# A minibinder against a Chloroflexota MaoC family dehydratase

This site on a MaoC family dehydratase from Chloroflexota poses a mixed chemical problem. Aromatic and small nonpolar side chains lie beside glycine-rich strand backbone and a rim of charged and polar groups, so a binder must cover hydrophobic surface without leaving buried polar atoms unpaired.

Target sequence: MKPIYFEDIELHEKKTAGEYPVSKEEVIAFARKWDPQLFHVDEEAAKASPYGGLIASAAHTVAISFWLLNRAGKGIQALGGAGWEKMKLIHPVRPGDRLSLVMECIEKRESRSKPDRGIVRHAVTVRNQEGLPVTTFETITLVKRRPSPSEDPPSAHT

Starting 66-residue minibinder: DSDEEEIEKIRKNFYKELKPFLLKVFGGTEKRRKFIEETLKELEEKKLDEQQAFFSFLEKFEKFLN

Backbone model:
């Protein structure tokens, strides 16, 4: 694993992940557990609905988005996540879709009170195979600064 | 100090945004609304990150449905 520290993240830098293939089976299975509306679990009922076919639960789409985000951000030396903001669900996800993610650093600043970290905001867009956005949101992460050569391991200083 | 206040403010804002999202997706009855609100209160007290909070809610909601 190649560590990515606060100094390594550049404003407007983009990172990507994908593709995540969405199967009909996983759409139905997820929804049966957590969101068992007919248009998520019953293909014939879904065809009769305003959606015209099965769609994934919105919660399923968010779960896939986190799976992709963790892959795009692999190696980022996070001290902790603070949350998401501005979550939007734009286009439904359907069986057969292939989802990909772009995360872009849109703000970064150094901590003024703790020299070991910075605060980084990323804009996240998840798109299907046709380039249509399915979900957008922003994440806020505390990212460790590059340790000095003399800095001890974290467990030695807790 | 100011960083801890900023982190706490961001976390509070996250839960303010998570609540209407979950109500929109899973709400629809008074029983579900009450469960969502109570569960989010509990999760916020545990200082979980956003992914932990989201998946912990799903786990609890599945048990509530069954």
């Amino acid at each position: 694993m190649k560590p990515i520290y606060f100094e390594d993240i550049e404003l407007h830098e983009k990172k990507t992940a994908g593709e995540y293939p969405v199967s009909k089976e996983e759409v139905i299975a997820f929804a049966r557990k957590w969101d068992p509306q007919l248009f998520h679990v019953d293909e014939e009922a879904a065809k009769a609905s305003p959606y015209g076919g099965l769609i994934a639960s919105a919660a399923h789409t968010v779960a896939i988005s986190f799976w992709l985000l963790n892959r795009a951000g692999k190696g980022i030396q996070a001290l902790g996540g603070a949350g998401w903001e501005k979550m939007k669900l734009i286009h439904p996800v359907r069986p057969g879709d292939r989802l990909s993610l772009v995360m872009e650093c849109i703000e970064k600043r150094e901590s003024r009170s703790k020299p070991d970290r910075g605060i980084v905001r990323h804009a996240v867009t998840v798109r299907n195979q046709e380039g249509l956005p399915v979900t957008t949101f922003e994440t806020i992460t505390l990212v460790k600064r590059r340790p000095s050569p003399s800095e001890d391991p974290p467990s030695a200083h807790t | 100090d100011s960083d801890e206040e900023e982190i706490e403010k961001i976390r509070k804002n996250f839960y303010k945004e998570l609540k209407p999202f979950l109500l929109k997706v899973f709400g629809g009855t008074e029983k579900r609304r009450k469960f969502i609100e109570e569960t989010l209160k509990e999760l916020e007290e545990k200082k979980l990150d956003e992914q932990q909070a989201f998946f912990s809610f799903l786990e609890k909601f599945e048990k509530f449905l069954n």

All structures are computed, and each mutation's effect is inferred from a predicted interface rather than measured. In the starting complex, binder helix 1 runs from target S111 past W84 to A58, while binder helix 3 lies against target F66 and W34. Every mutation is in the binder, and each variant is made from and compared with the running best, initially the starting design.

## The contact faces of helices 1 and 3

E17S+F54I is predicted to be strongly deleterious. In the starting design, binder E17 rests on target E85 and hydrogen bonds to the K86 backbone, while binder F54 covers target A59, V62, A63 and F66. The variant cannot be placed reliably on the target. Serine's short reach and the loss of the broad ring are both plausible causes.

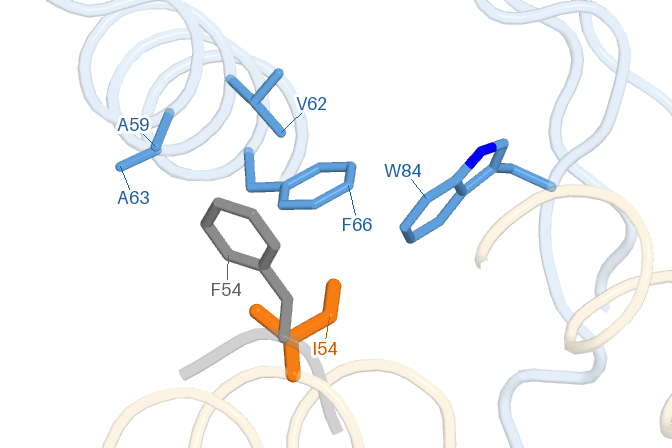
F54I is shown with the old side chain in gray, the new one in orange, and target A59, V62, A63, F66 and W84 in blue. These views use one predicted model apiece and draw its polar contacts as dashes; only those that persist from model to model count as bonds in the text.

F55E+E62A comes out behind in the prediction. Binder F55 lies against target A63 and F66, whereas glutamate finds no stable partner, and binder residue 62 shifts from target K33 to W34. The backbone of binder L58 also loses its hydrogen bond to target W34. New contacts, including a salt bridge from binder E4 to target K114, apparently do not compensate.

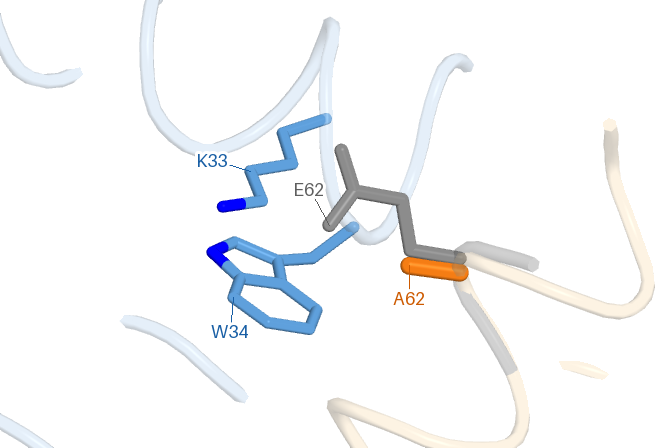
E62A is shown beside target K33 and W34.

The calculation disfavors D3F+L18Y+E50K. Binder residue 3 trades hydrogen bonds to target S111 and S113 for wider packing that takes in R117, I119 and L142. Binder residue 18 stays on target W84, and the new lysine reaches beyond target G83 to F66, W84 and T139. Lost hydrogen bonds or a poorly accommodated hydroxyl or charge could be responsible, but the effects cannot be separated.

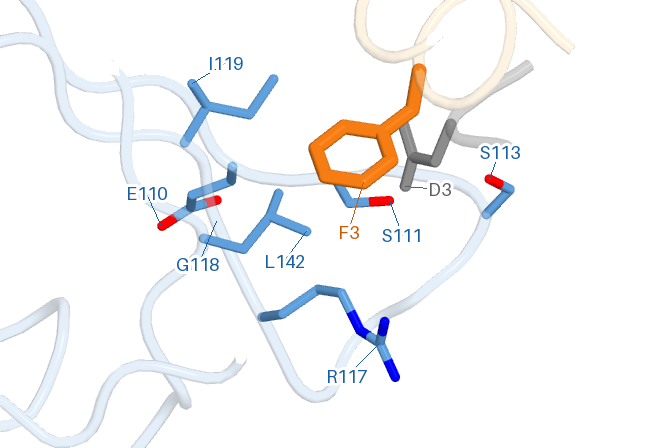
D3F is shown among target E110, S111, S113, R117, G118, I119 and L142.

F61Y is predicted to be neutral. Binder F61 only grazes target W34, and tyrosine makes fuller contact with the indole. This brings no clear advantage, so the mutation is not kept.

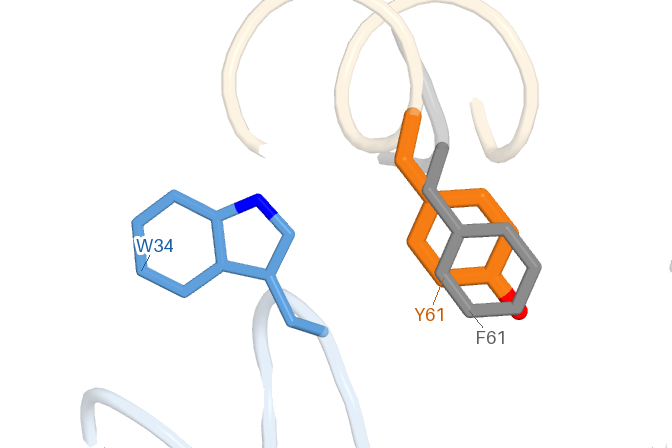
F61Y is shown next to target W34.

E6Q+E59M+L65Q is predicted to be deleterious. The salt bridge from binder E6 to target R109 becomes a hydrogen bond, and binder Q65 only brushes target W34, where leucine sits snugly. Binder residue 59 remains peripheral, and the backbone bond from binder L58 to target W34 disappears. Weaker charge pairing and reduced nonpolar cover may both contribute.

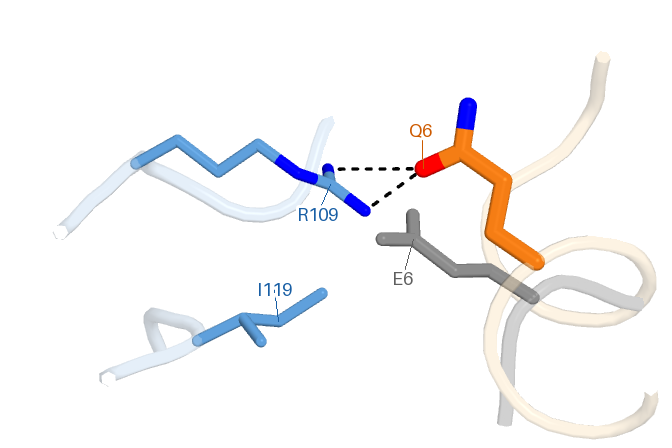
E6Q is shown with target R109 and I119.

L58F alone falls behind in the prediction. Binder L58 fits against target F30 and W34, with its backbone hydrogen bonded to W34. Phenylalanine keeps both packing partners and adds target A59, and binder F54 gains target W84, but the hydrogen bond is lost. The larger side chain may hold the backbone away from its partner.

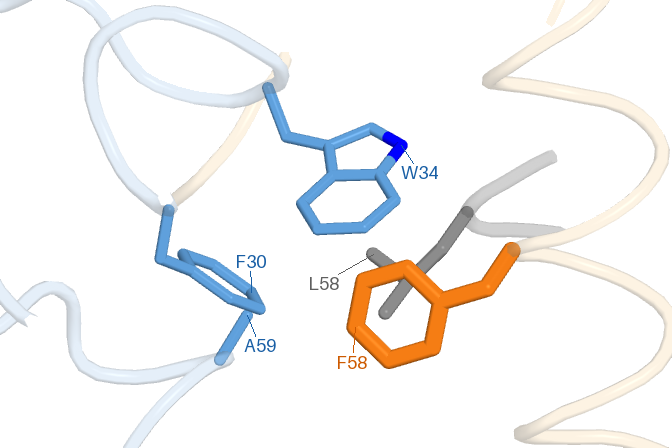
L58F is shown with target F30, W34 and A59.

## The binder loops and neighboring helix positions

T29S+F61Y leaves the prediction essentially unchanged. Binder loop residue 29 has no lasting target contact as threonine or serine, and binder Y61 again settles against target W34. The starting design remains the running best.

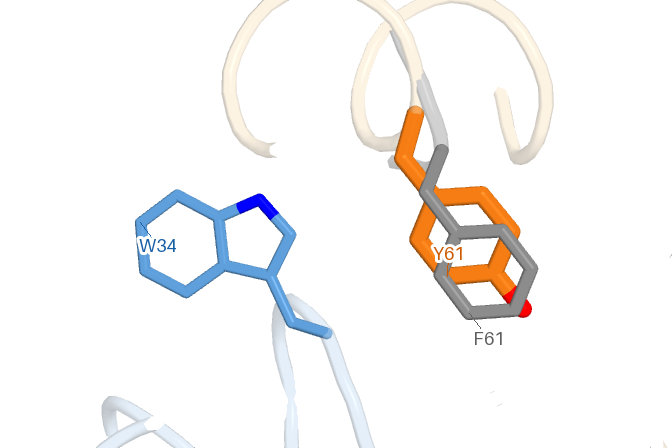
F61Y is shown against target W34.

F14V+E17N+L58K is heavily disfavored by the calculation. It removes the binder ring lying over target G83 and W84, shortens the side chain that reaches the target K86 backbone, and introduces a charge where leucine meets target F30 and W34. Any of these could be costly, and the modelled complex is too uncertain to show new contacts.

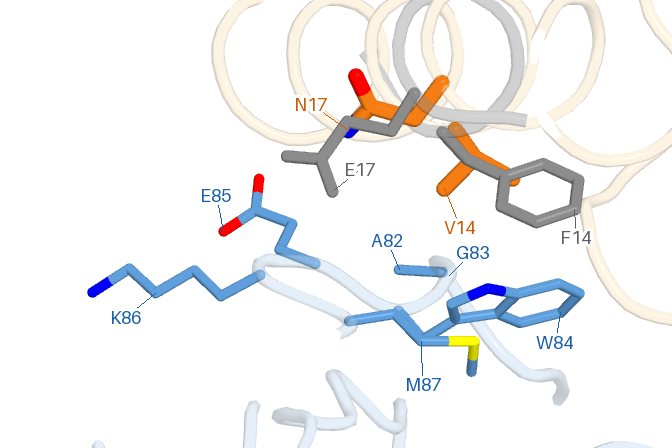
E17N and F14V are shown along target A82, G83, W84, E85, K86 and M87.

D49E comes out level with the running best and is not retained. The extra methylene brings this binder loop residue from a glancing touch into contact with target G81 while preserving its charge, apparently too modest a change to matter.

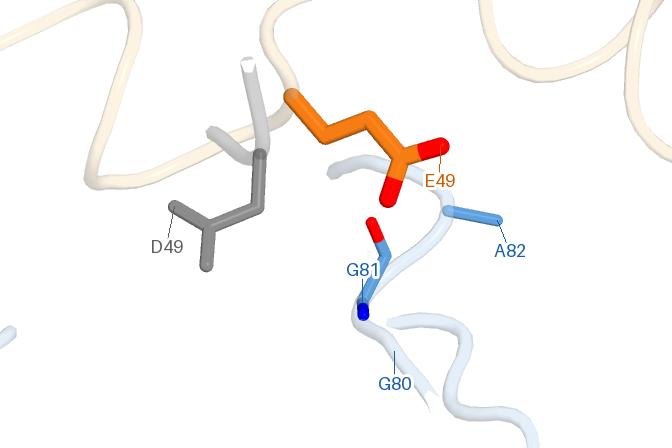
D49E is shown near target G80, G81 and A82.

E6N is disfavored by the calculation. Binder E6 forms a salt bridge with target R109, which the shorter, uncharged asparagine scarcely reaches. A new salt bridge from binder E4 to target K114 does not make up the difference. This single mutation suggests that glutamate's charge, length or both matter here, consistent with the variant containing E6Q.

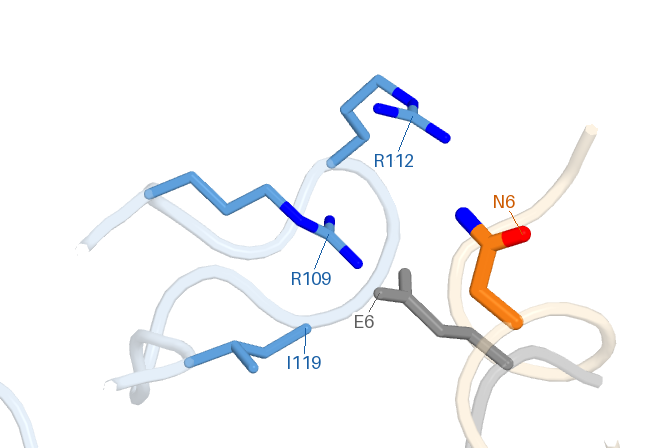
E6N is shown with target R109, R112 and I119.

G28Y+T29S+F61Y comes out ahead in the prediction and becomes the running best. Binder G28 has no consistent target contact, whereas tyrosine extends from the loop to lie against target Q37. Binder S29 stays unengaged, binder Y61 meets target W34, and binder D3 loses a hydrogen bond to target S113. Since T29S+F61Y is neutral, the gain points to G28Y, at least alongside those mutations, probably because its ring extends the interface.

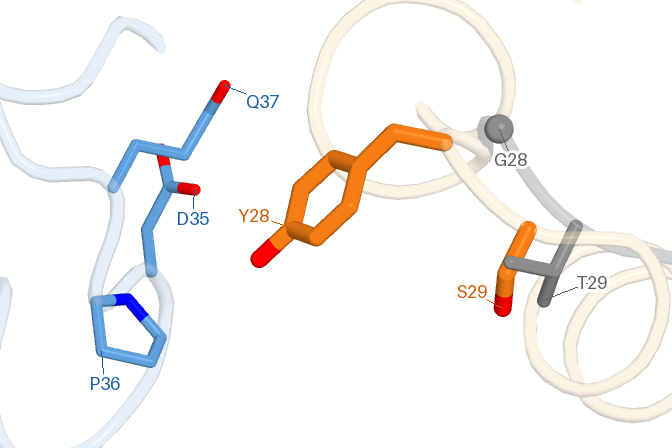
G28Y and T29S are shown near target D35, P36 and Q37.

## The central hydrophobic surface and the binder N terminus

F55Y is predicted to be neutral and is not carried forward. Either ring contacts target A63 and F66, suggesting that the hydroxyl is tolerated but adds little. Elsewhere, binder E6 loses a salt bridge that it makes with target R112 in the running best.

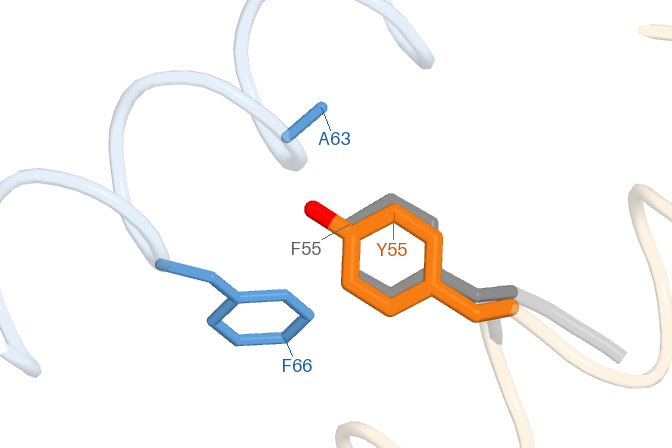
F55Y is shown beside target A63 and F66.

N13L+F54A+E59Q falls far behind in the prediction, with no dependable binding geometry. Leucine cannot reproduce the hydrogen bond from binder N13 to target E85, alanine cannot span target A59, V62, A63 and F66, and binder E59 has little contact to lose. Both variants that replace binder F54 fare very poorly, which implicates the ring, although neither isolates it.

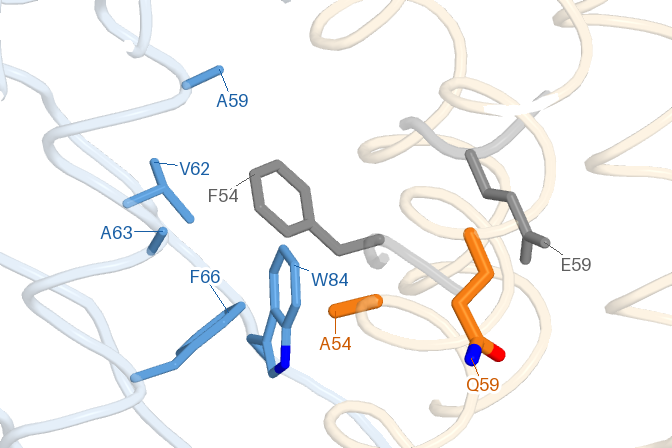
F54A and E59Q are shown with target A59, V62, A63, F66 and W84.

D3Y is predicted to be beneficial and joins the running best. Before the mutation, binder D3 forms salt bridges with target R109 and R112 and hydrogen bonds along the S111 to S113 loop. Tyrosine instead nestles against target K114, R117 and L142, hydrogen bonding to R117 and, through its own backbone, to S113. Farther away, binder E50 gains target G81 and binder F54 gains target W84, while binder E6 loses its pairing with target R112. A ring with a polar tip plausibly suits this mixture of aliphatic surface and charged groups.

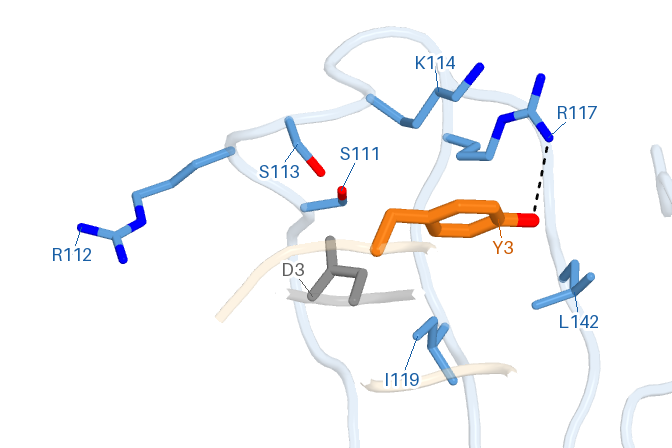
D3Y is shown among target S111, R112, S113, K114, R117, I119 and L142.

The calculation strongly disfavors F26I+Q51N+L58Y. Binder residue 26 loses target A59 and nearly loses D35, while the shortened binder residue 51 gives up its hydrogen bond to target N70 and most of its contact with F66. Binder Y58 touches target W34 and A59 but loses F30 and the backbone bond to W34. Binder F54 also leaves target A63 and F66, suggesting that helix 3 is less well seated overall.

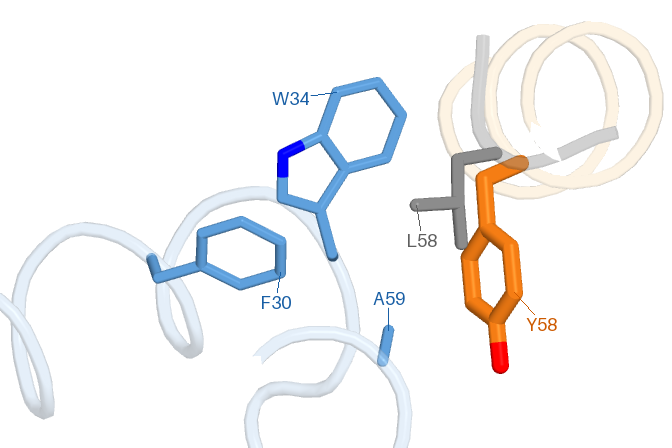
L58Y is shown with target F30, W34 and A59.

L18F+K60A is favored by the calculation, and both mutations are kept. Binder residue 18 contacts target W84 before and after, while binder residue 60 stays out of the interface. Binder F21 now also reaches target W84, and binder E50 hydrogen bonds to target T139 and the G83 backbone, although binder N13 loses its bond to target E85. Closer aromatic packing around the tryptophan is a reasonable explanation, but alanine's preference for helices could also contribute.

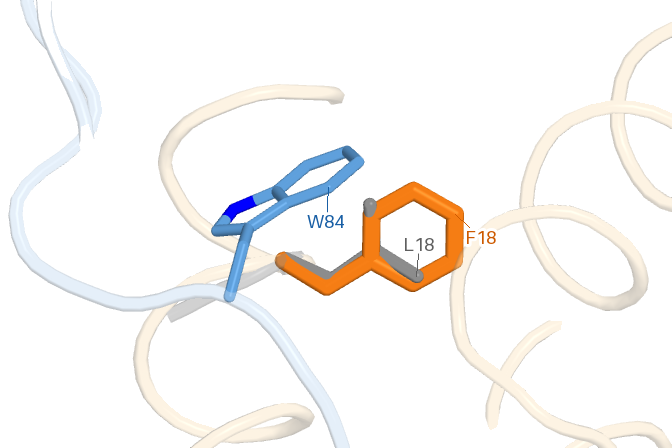
L18F is shown next to target W84.

Y3L+D49T+L58V is predicted to be severely deleterious. Binder L3 retains broad packing but lacks the hydrogen bond to target R117, and binder residue 49 stays on target G81. The shorter binder V58 still touches target W34 but loses F30 and the backbone hydrogen bond. Binder E62 gains contact with target W34 as binder Y61 loses it, and binder F54 leaves target W84. The cost may therefore arise at several sites.

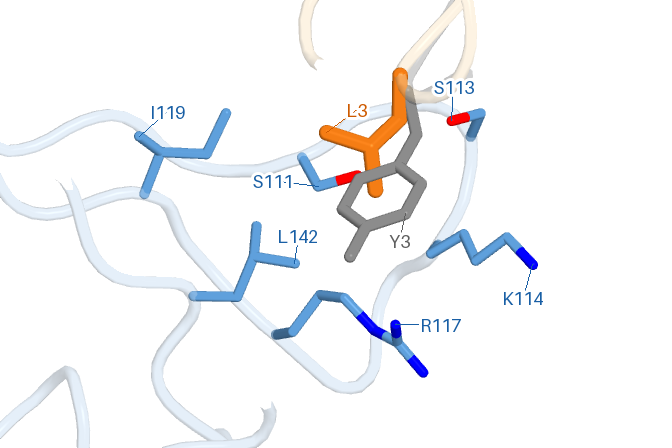
Y3L is shown among target S111, S113, K114, R117, I119 and L142.

## The complete interface

The overall best design carries D3Y+L18F+G28Y+T29S+K60A+F61Y. It comes out far ahead of the starting design in the prediction, and its interface is modelled with confidence.

Final sequence: DSYEEEIEKIRKNFYKEFKPFLLKVFGYSEKRRKFIEETLKELEEKKLDEQQAFFSFLEAYEKFLN

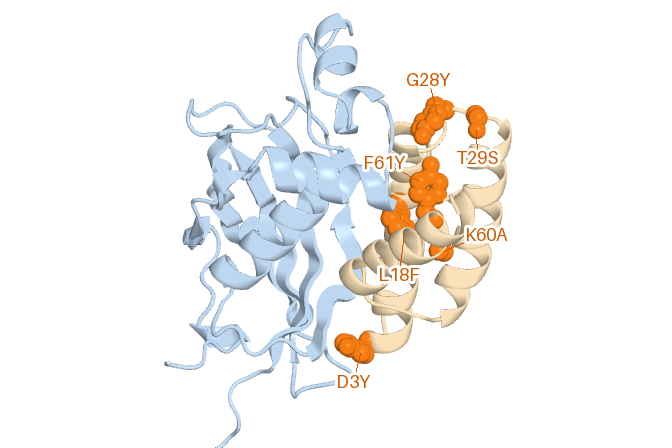
The final complex is shown with the target in pale blue, the binder in pale orange, and side chains that differ from the start as orange spheres.

The predictions favor an aromatic center, with binder F14, F18 and F21 around target W84, and binder F54 and F55 over the helical surface bearing target A63 and F66. Tyrosine is tolerated at binder position 55. Beside target F30 and W34, the preferred fit is binder L58 with its backbone hydrogen bond intact, supported by binder L65. Every variant that replaces L58 falls behind, although only phenylalanine is tested alone.

At the edges, the predictions favor tyrosine at binder position 3, against target R117 and L142, and at binder position 28, against target Q37. They also favor glutamate at binder position 6, opposite target R109. The best design retains hydrogen bonds from binder E17, E50 and Q51 to the target K86 backbone, T139 and N70, respectively, though their individual value is untested.

The combined variants argue against shrinking the central rings, placing charges on the hydrophobic patches, or shortening polar side chains that reach a partner. Added contact alone is no guarantee of a predicted gain, particularly when it costs the backbone hydrogen bond to target W34.